Side-chain substitutions in a nanobody against a DUF3310 protein

The target is a DUF3310 domain-containing protein from Jeotgalibaca porci, and the sequence used here may represent one domain of it. The site is almost entirely helical and mixes acidic and basic side chains with tyrosines and a few aliphatic residues.

Target sequence: MALVENDMINQPLHYVGEQGLEVEVVLQNFIPRYEDPYVGHRIASAIEYLLRSPLKNGQQDIEKARKNLDQALVYMEAIE

Starting nanobody (VHH) sequence: DVQLVESGGGLVQPGGSLRLSCAYSGSTYIIEDIDWYRQAPGKERELVAGITLIGPGYADSTNYADSVKGRFTISRDSAKNTVYLQMNSLKPEDTAVYYCNADVFSSFRLSDYWGQGTQVTVSS

Computed backbone of the complex, before any changes:
């Protein structure tokens, strides 16, 4: 079905791997291991940018992932 | 649900300037980045500049494609829910439809929204 005008709905391929594994489910199982929710959020976003990279923005999505990791580190240093 | 509306495109002479606006609305609290892309006729869409909207308490983080670095500046007016792209020293190769895009993260899902685009033409 054509979902050209609503990208929020039409991005299933970025989130489902070759074996049907959904990124959302994986993240829900691992991200709660981070005690700080902000750090967890930054890590989750970084992972999804990395997985999206081959199908969308290539190197620039890697840079977005890096930015999220940098923010996670800044915050981790502030709360130590 | 996020909506994006671009404006400010037009015809300009080489060496001229334009400022594009991207007004964002809807569930704006889930927006992480606003990026400008462009697509010239017969070419693939390319990222031009981006700005982070995440995290109160530190300055916005910006990034630029090498081809526009030093000539384009991205900025944000959070009171108006608008991101700007100031384009200086425009060249014919900057001719393209410019789109803004919002990366959003909610419920462990990263997705994006696109504006409709605004045409920029740099010609004598």
């Amino acid at each position: 079905m054509a979902l050209v005008e609503n990208d929020m709905i039409n991005q299933p391929l970025h989130y489902v791997g070759e074996q049907g594994l959904e990124v959302e489910v994986v993240l829900q199982n691992f991200i709660p291991r981070y005690e700080d929710p902000y750090v967890g959020h930054r890590i989750a976003s970084a992972i999804e940018y990395l997985l999206r990279s081959p199908l969308k923005n290539g190197q620039q999505d890697i840079e977005k992932a890096r930015k999220n990791l940098d923010q996670a580190l800044v915050y981790m240093e502030a709360i130590e | 649900d996020v909506q994006l509306v671009e404006s400010g495109g037009g015809l300009v002479q080489p060496g001229g300037s334009l400022r594009l606006s991207c007004a964002y609305s809807g569930s704006t609290y889930i927006i992480e980045d606003i990026d400008w892309y462009r697509q010239a006729p017969g070419k693939e869409r390319e990222l031009v500049a981006g700005i982070t909207l995440i995290g109160p308490g530190y300055a916005d983080s910006t990034n630029y494609a090498d081809s526009v670095k030093g000539r384009f500046t991205i900025s944000r007016d959070s009171a108006k829910n608008t991101v700007y792209l100031q384009m200086n020293s425009l060249k014919p190769e900057d001719t393209a439809v410019y789109y803004c895009n919002a990366d959003v993260f909610s419920s462990f899902r990263l997705s994006d929204y696109w504006g409709q685009g605004t045409q920029v033409t740099v010609s004598s």

Every structure described here is a prediction, and every effect on binding is a computed judgment of that modelled interface, not a measurement. Residues are numbered sequentially along each chain, without an antibody scheme.

In the starting design, the binder's CDR3 loop lays Phe105, Phe108 and Leu110 across a target surface that includes Leu27, Ile31, Ala44, Glu48 and Tyr49. The binder's acidic Glu32, Asp35, Asp103 and Asp112 meet the target's basic Arg42, Arg52, Lys56 and Lys64, while CDR2 reaches toward target Gln71. Each design is made from, and compared with, the best one so far, called the template.

1. L110M is predicted to be neutral. In CDR3, Leu110 lies against target Glu48 and Tyr49 and forms backbone hydrogen bonds with target Tyr15 and Glu48. The more flexible methionine rests against Tyr15 and Glu48 without those bonds. The pose shifts, and new contacts, including a hydrogen bond from binder Asn63 to target Gln60, may offset the loss. The starting design remains the template.

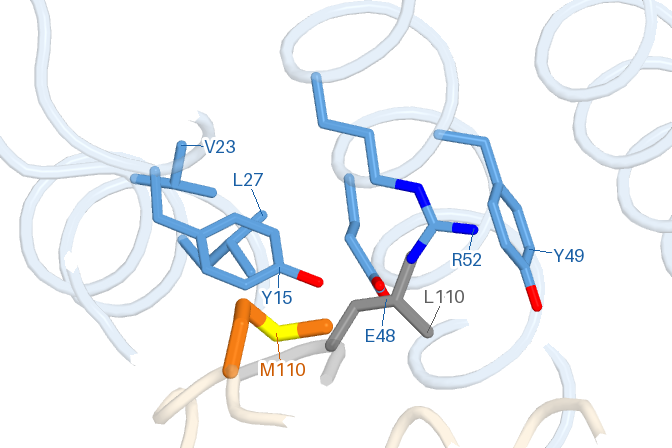
L110M among target Tyr15, Glu48, Tyr49 and Arg52, with the old side chain in gray, the new one in orange and target residues in blue. The close-ups each come from a single predicted structure, whose polar contacts are dashed; some don't hold up in repeat predictions, and the text doesn't count them.

2. T52S+F108W is expected to give a stronger binder and becomes the template. Binder position 52, in CDR2, only grazes target Lys67 with either side chain. In CDR3, Trp108 keeps the phenylalanine's contacts with target Glu24, Leu27, Gln28 and Ile31 and extends to target Pro32. As the pose adjusts, binder Phe105 reaches target Leu27, and binder Glu32 gains a hydrogen bond to target Tyr49. The larger ring plausibly covers this partly nonpolar patch better, although the pair does not isolate its effect.

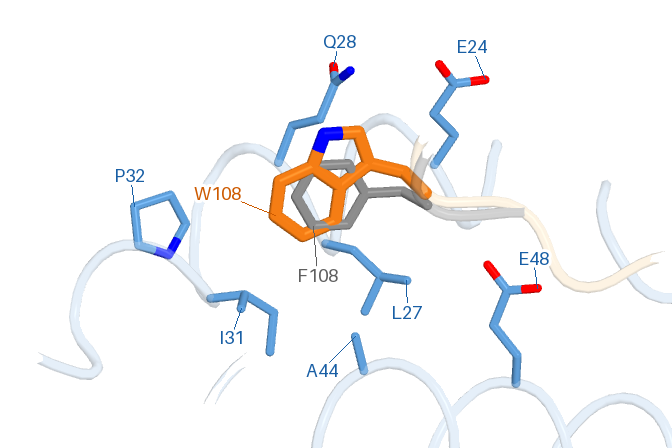
F108W beside target Glu24, Leu27, Gln28, Ile31 and Pro32.

3. F105T+L110W is predicted to be deleterious. Binder Phe105 spans target Leu27, His41, Ala44, Ser45 and Glu48, whereas the small threonine merely brushes His41. Nearby in CDR3, Trp110 contacts target Tyr15, Ser45, Glu48 and Tyr49 but lacks the leucine's backbone hydrogen bonds and its contact with target Arg52. The binder also moves, and its Ile54 leaves target Arg42. Either the missing ring or the added bulk could be responsible.

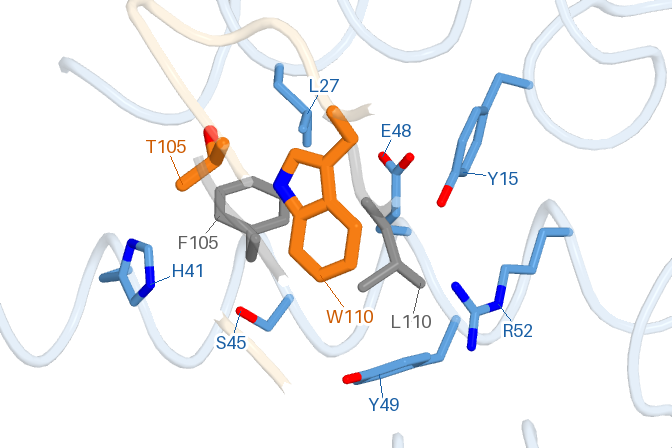
F105T+L110W with target Tyr15, Leu27, His41, Ser45, Glu48 and Tyr49.

4. For P56E+R109L, the predicted effect is neutral, and the template stands. Binder position 56, in CDR2, stays at the fringe of target Gln71. In CDR3, Arg109 leans on target Tyr15 and forms a salt bridge with target Glu24, while leucine makes only glancing contact with them. The salt bridge thus appears dispensable, as ion pairs can be when water competes for both partners.

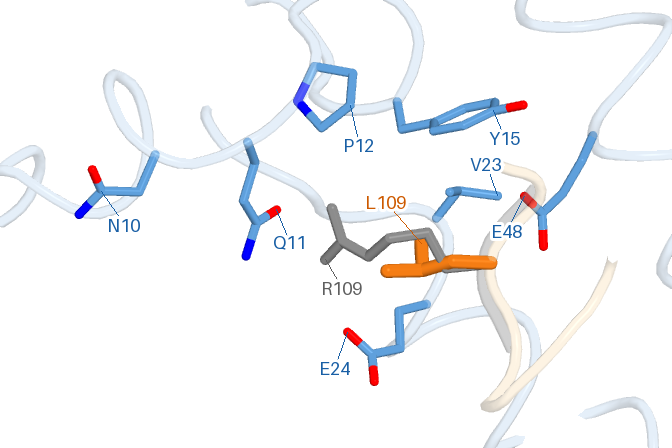
R109L near target Asn10, Tyr15, Glu24 and Glu48.

5. D35E+W108T is expected to yield a much weaker binder. In the template, Asp35 of CDR1 forms a hydrogen bond with target Gln60 and a salt bridge with target Lys64, and Trp108 covers the patch around target Leu27 and Ile31. The variant cannot be placed reliably, so its contacts are unknown. Glutamate preserves the charge whereas threonine removes a broad aromatic surface, which makes W108T the likelier cause on chemical grounds.

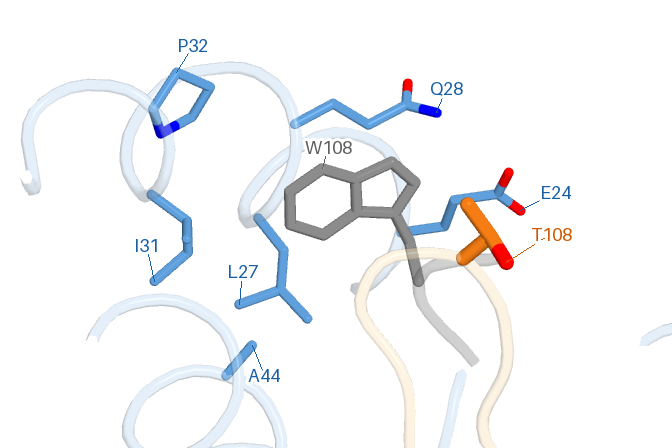
W108T, overlaid on the template's pose, with target Glu24, Leu27, Gln28, Ile31 and Pro32.

6. The pair E32H+P56N is predicted to be deleterious. Glu32, in CDR1, hydrogen-bonds to target His41, Ser45 and Tyr49 and pairs with the charge of target Arg42. Histidine retains the bonds to His41 and Ser45 but loses the other interactions. Binder position 56 remains marginal, now near target Tyr38, and the binder also loses contact from Ile54 to target Gln71 and from Phe105 to target Leu27. Removal of the carboxylate is a reasonable, though unisolated, explanation.

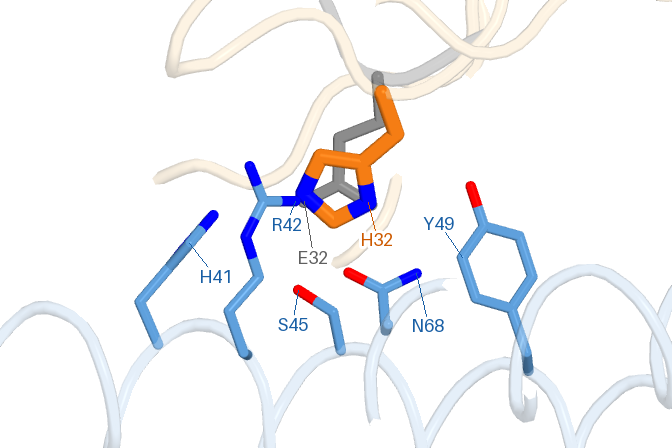
E32H among target His41, Arg42, Ser45 and Tyr49.

7. With E32R+Y58L, a weaker binder is expected. Arginine puts a long, positive side chain where binder Glu32 faces target Arg42, while the replaced Tyr58 of CDR2 has only slight contact with target Lys67 and Gln71. No dependable pose emerges, so repulsion from Arg42 is an inference from the template alone.

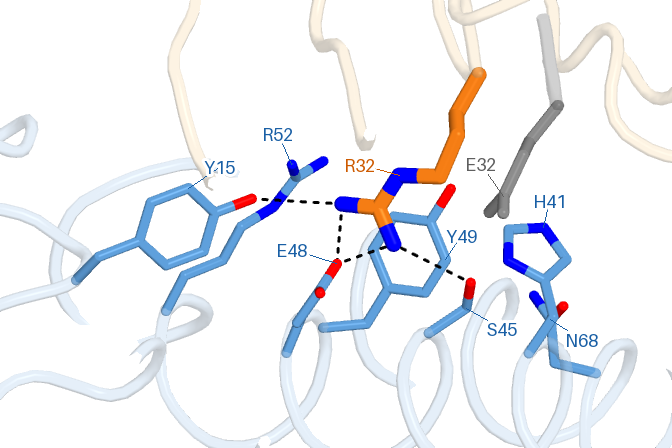
E32R with target His41, Ser45, Glu48, Tyr49 and Arg52.

8. L110M, now made on the template carrying T52S+F108W, is predicted to be deleterious. Here binder Leu110 fits against target Glu48, Tyr49 and Arg52, in addition to making its backbone hydrogen bonds. The methionine variant has no trustworthy placement, so contacts cannot explain the difference from design 1. The same substitution can evidently fare differently on a different template.

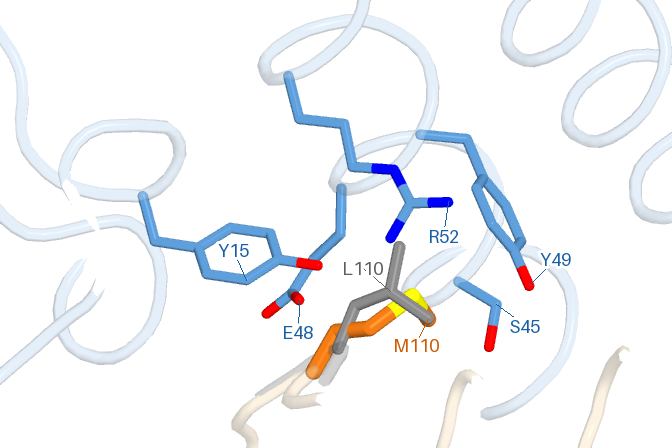
L110M beside target Tyr15, Ser45, Glu48, Tyr49 and Arg52.

9. N101Q+D112N is expected to weaken binding. Both positions lie in CDR3 near target Lys56, which residue 101 only skims before and after. At binder position 112, exchanging the carboxylate for an amide turns a salt bridge with Lys56 into a hydrogen bond. That is the visible change, but the longer side chain at 101 could carry its own cost, and the two cannot be separated.

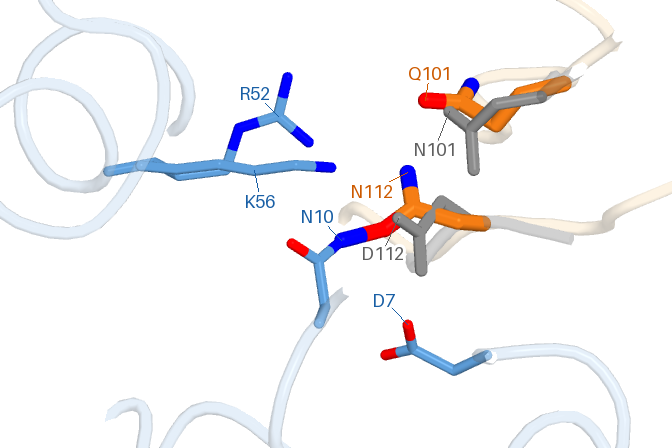
N101Q+D112N near target Asp7, Asn10, Arg52 and Lys56.

10. A deleterious effect is predicted for Y58W+R109N. In the template, binder Tyr58 sits at the edge of target Lys67 and Gln71, and binder Arg109 engages target Tyr15 and Glu24. The variant's pose is too uncertain to interpret. Since design 4 gives up Arg109 without a net penalty, the cause may be the bulk of Trp58 or something particular to Asn109.

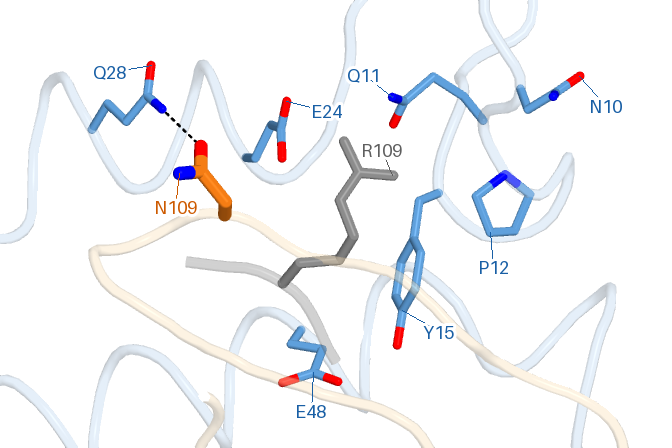
R109N with target Asn10, Tyr15, Glu24, Gln28 and Glu48.

11. D112Y is predicted to be neutral and is not carried forward. The binder loses its salt bridge to target Lys56, but the tyrosine lies against that lysine and target Leu13. Lysine offers a hydrocarbon stem as well as a charge, so packing may stand in for ion pairing. A negative charge at this position is apparently not required, which cautions against blaming design 9 on charge alone.

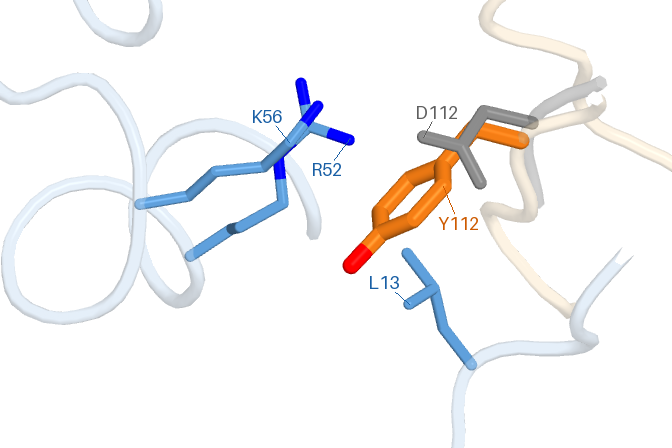
D112Y beside target Leu13, Arg52 and Lys56.

12. The design with E32R+P56A is expected to be a weaker binder. It has no reliable pose from which to read new contacts. Binder Pro56 hardly engages target Gln71 and is replaced without net cost in design 4, so suspicion falls on the charge reversal opposite target Arg42. Designs 6, 7 and 12 all remove binder Glu32 and all fall behind, although each carries a second substitution.

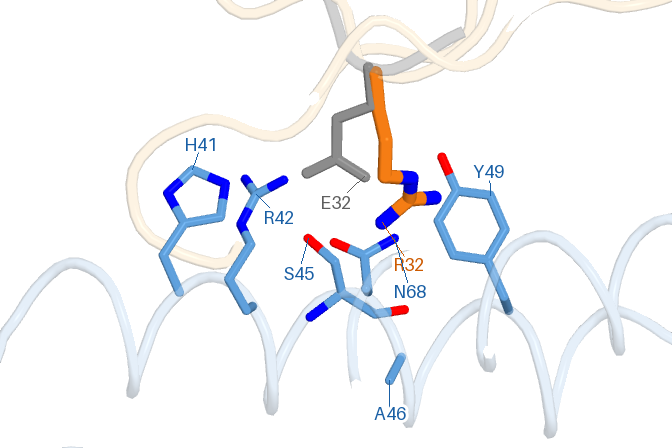
E32R, overlaid on the template's pose, with target His41, Arg42, Ser45 and Tyr49.

13. D35N alone is predicted to be deleterious. Binder Asp35 has a salt bridge to target Lys64 and a hydrogen bond to target Gln60, whereas asparagine offers just a hydrogen bond to Lys64. Binder Asp33 takes up a salt bridge with the lysine, seemingly without making up the difference. Because aspartate and asparagine are nearly the same size, the comparison points to the value of a carboxylate at position 35.

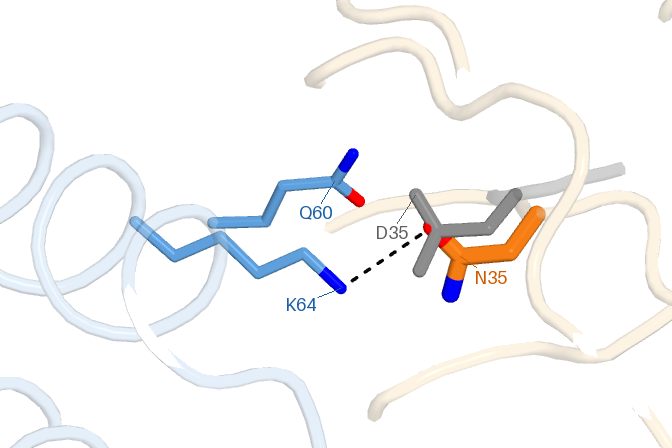
D35N opposite target Gln60 and Lys64.

14. I54W is predicted to be strongly beneficial, and this design becomes the template. In CDR2, Ile54 contacts target Arg42, Asn68 and Gln71. Tryptophan keeps these partners, reaches target Lys67 and adds a backbone hydrogen bond with target Tyr38. Elsewhere, binder Tyr58 settles against target Tyr75, and target Tyr49 gains a hydrogen bond with binder Asp103 while losing one with binder Glu32. The broad indole probably suits a surface of long polar side chains, whose stems and flat end groups can lie against a ring.

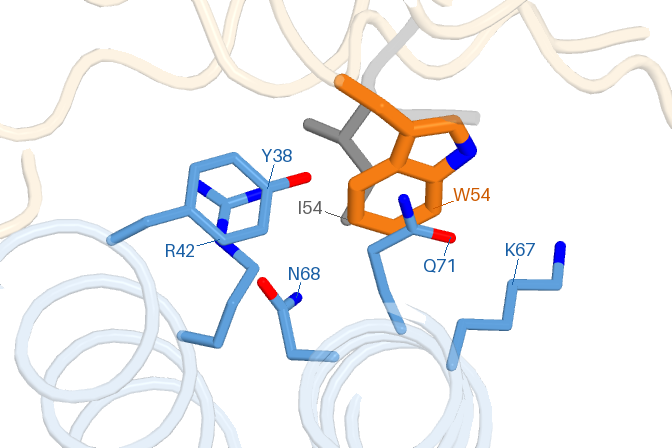
I54W among target Tyr38, Arg42, Lys67, Asn68 and Gln71.

15. I30S+D35E is expected to make a stronger binder, and both CDR1 substitutions pass into the template. Residue 30 has no persistent target contact in either form. Binder Asp35 by now holds only target Lys64, and the longer glutamate keeps that salt bridge while also hydrogen-bonding to target Gln60. In the framework, Asn63 gains a hydrogen bond to target Lys67 and Tyr37 loses one to target Asn57. Extra reach with the same charge may explain the gain, though an indirect effect of Ser30 is possible. The result also adds to the suspicion on W108T in design 5.

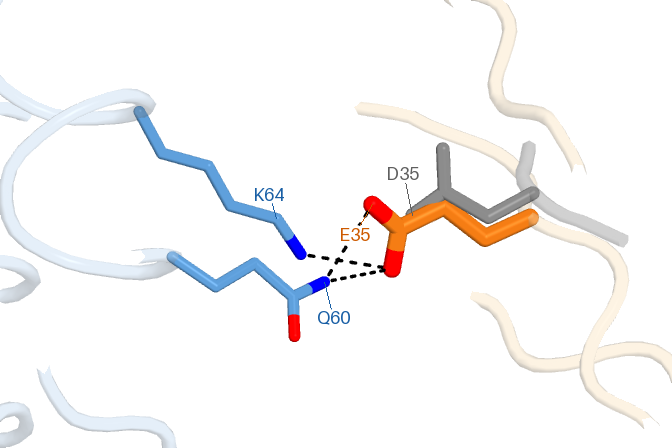
D35E opposite target Gln60 and Lys64.

16. The prediction for D33S+L110M is neutral, leaving the template unchanged. In CDR1, Ser33 replaces the aspartate's salt bridge to target Lys64 with a hydrogen bond, and binder Glu35 loses its bond to target Gln60. Binder Met110 this time preserves the backbone hydrogen bonds, giving up packing with target Arg52 for packing with target Tyr15 and Ser45. These exchanges appear to balance, and none of the designs containing Met110 improves on its template.

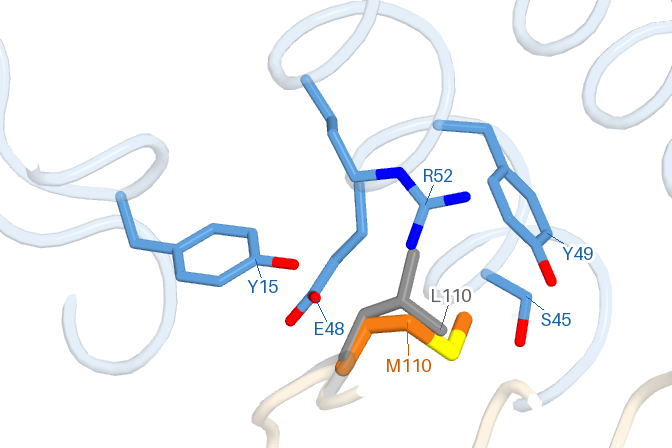
L110M with target Tyr15, Ser45, Glu48, Tyr49 and Arg52.

17. L110E is predicted to be strongly deleterious. The contacts alone scarcely explain so large an effect, since glutamate keeps the backbone hydrogen bonds, still lies against target Glu48 and Tyr49, and even adds a hydrogen bond to Tyr49. It does lose contact with target Arg52, while binder Asp33 loses its salt bridge to target Lys64 and binder Asp103 its bond to Tyr49. The likely cost is that of stripping water from a carboxylate and placing it beside the target's acidic Glu48.

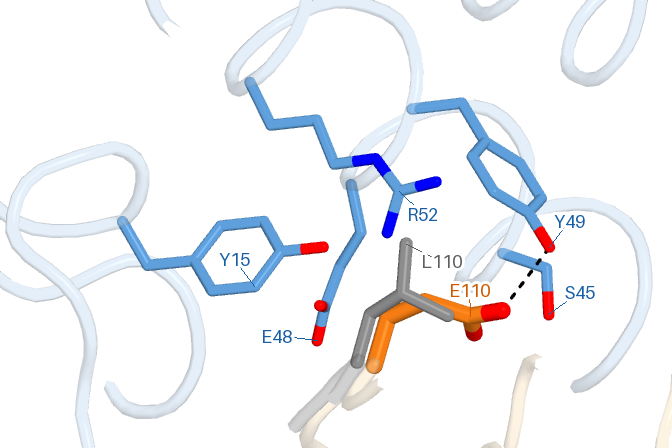
L110E among target Tyr15, Ser45, Glu48, Tyr49 and Arg52.

18. S52T, which restores the starting residue, is predicted to be neutral, so the template keeps serine. Binder Ser52 just reaches target Lys67, and threonine makes no lasting contact. The backbone hydrogen bonds of binder Leu110 also disappear, with no evident penalty. Indifference at position 52, albeit on a later template, suggests that F108W supplies the gain in design 2.

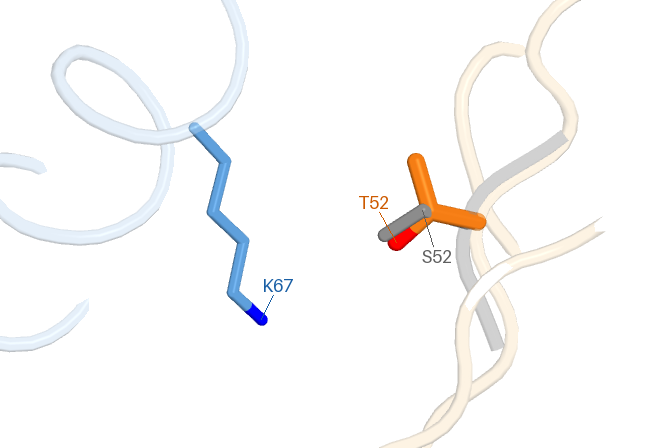
S52T near target Lys67.

The best design overall is design 15, which carries I30S+D35E+T52S+I54W+F108W. It is expected to be a much stronger binder than the starting nanobody, and its interface is predicted with moderate confidence.

Final sequence: DVQLVESGGGLVQPGGSLRLSCAYSGSTYSIEDIEWYRQAPGKERELVAGISLWGPGYADSTNYADSVKGRFTISRDSAKNTVYLQMNSLKPEDTAVYYCNADVFSSWRLSDYWGQGTQVTVSS

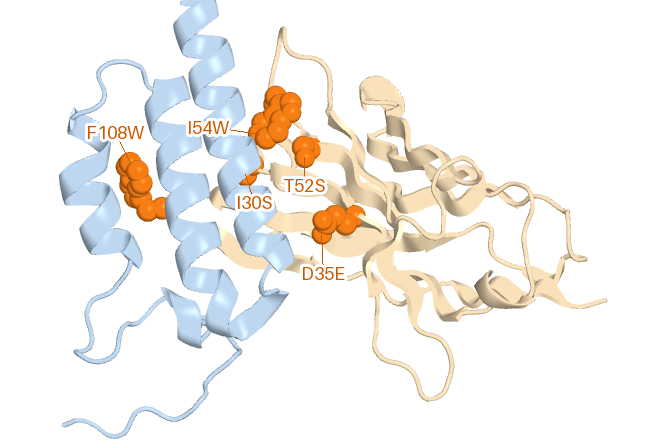
The whole final complex, with the target in pale blue, the binder in pale orange and the side chains that differ from the start as orange spheres.

Against this target, the predictions favor large aromatic side chains in both CDR2 and CDR3. The clearest case is tryptophan at binder position 54, against target Arg42, Lys67, Asn68 and Gln71. Tryptophan at 108, over target Leu27 and Ile31, and phenylalanine at 105, by target His41 and Ala44, are supported less directly, through paired substitutions. Binder position 110 is best served by a nonpolar residue of moderate size, with leucine more dependable than methionine.

The predictions also favor acidic side chains facing the target's basic ones: glutamate at binder position 32 for target Arg42, and a carboxylate at 35, probably best as glutamate, for target Lys64 and Gln60. Binder Asp103 bridges target Arg52 and Lys64 in both the starting and final designs, but is never varied. Binder positions 52, 56, 109 and 112 each accept at least one alternative without predicted gain or loss. The changes to avoid are a negative charge at 110, a neutral amide at 35 and, on the evidence of paired substitutions, loss or reversal of the charge at 32 and a small side chain in place of the ring at 105 or 108.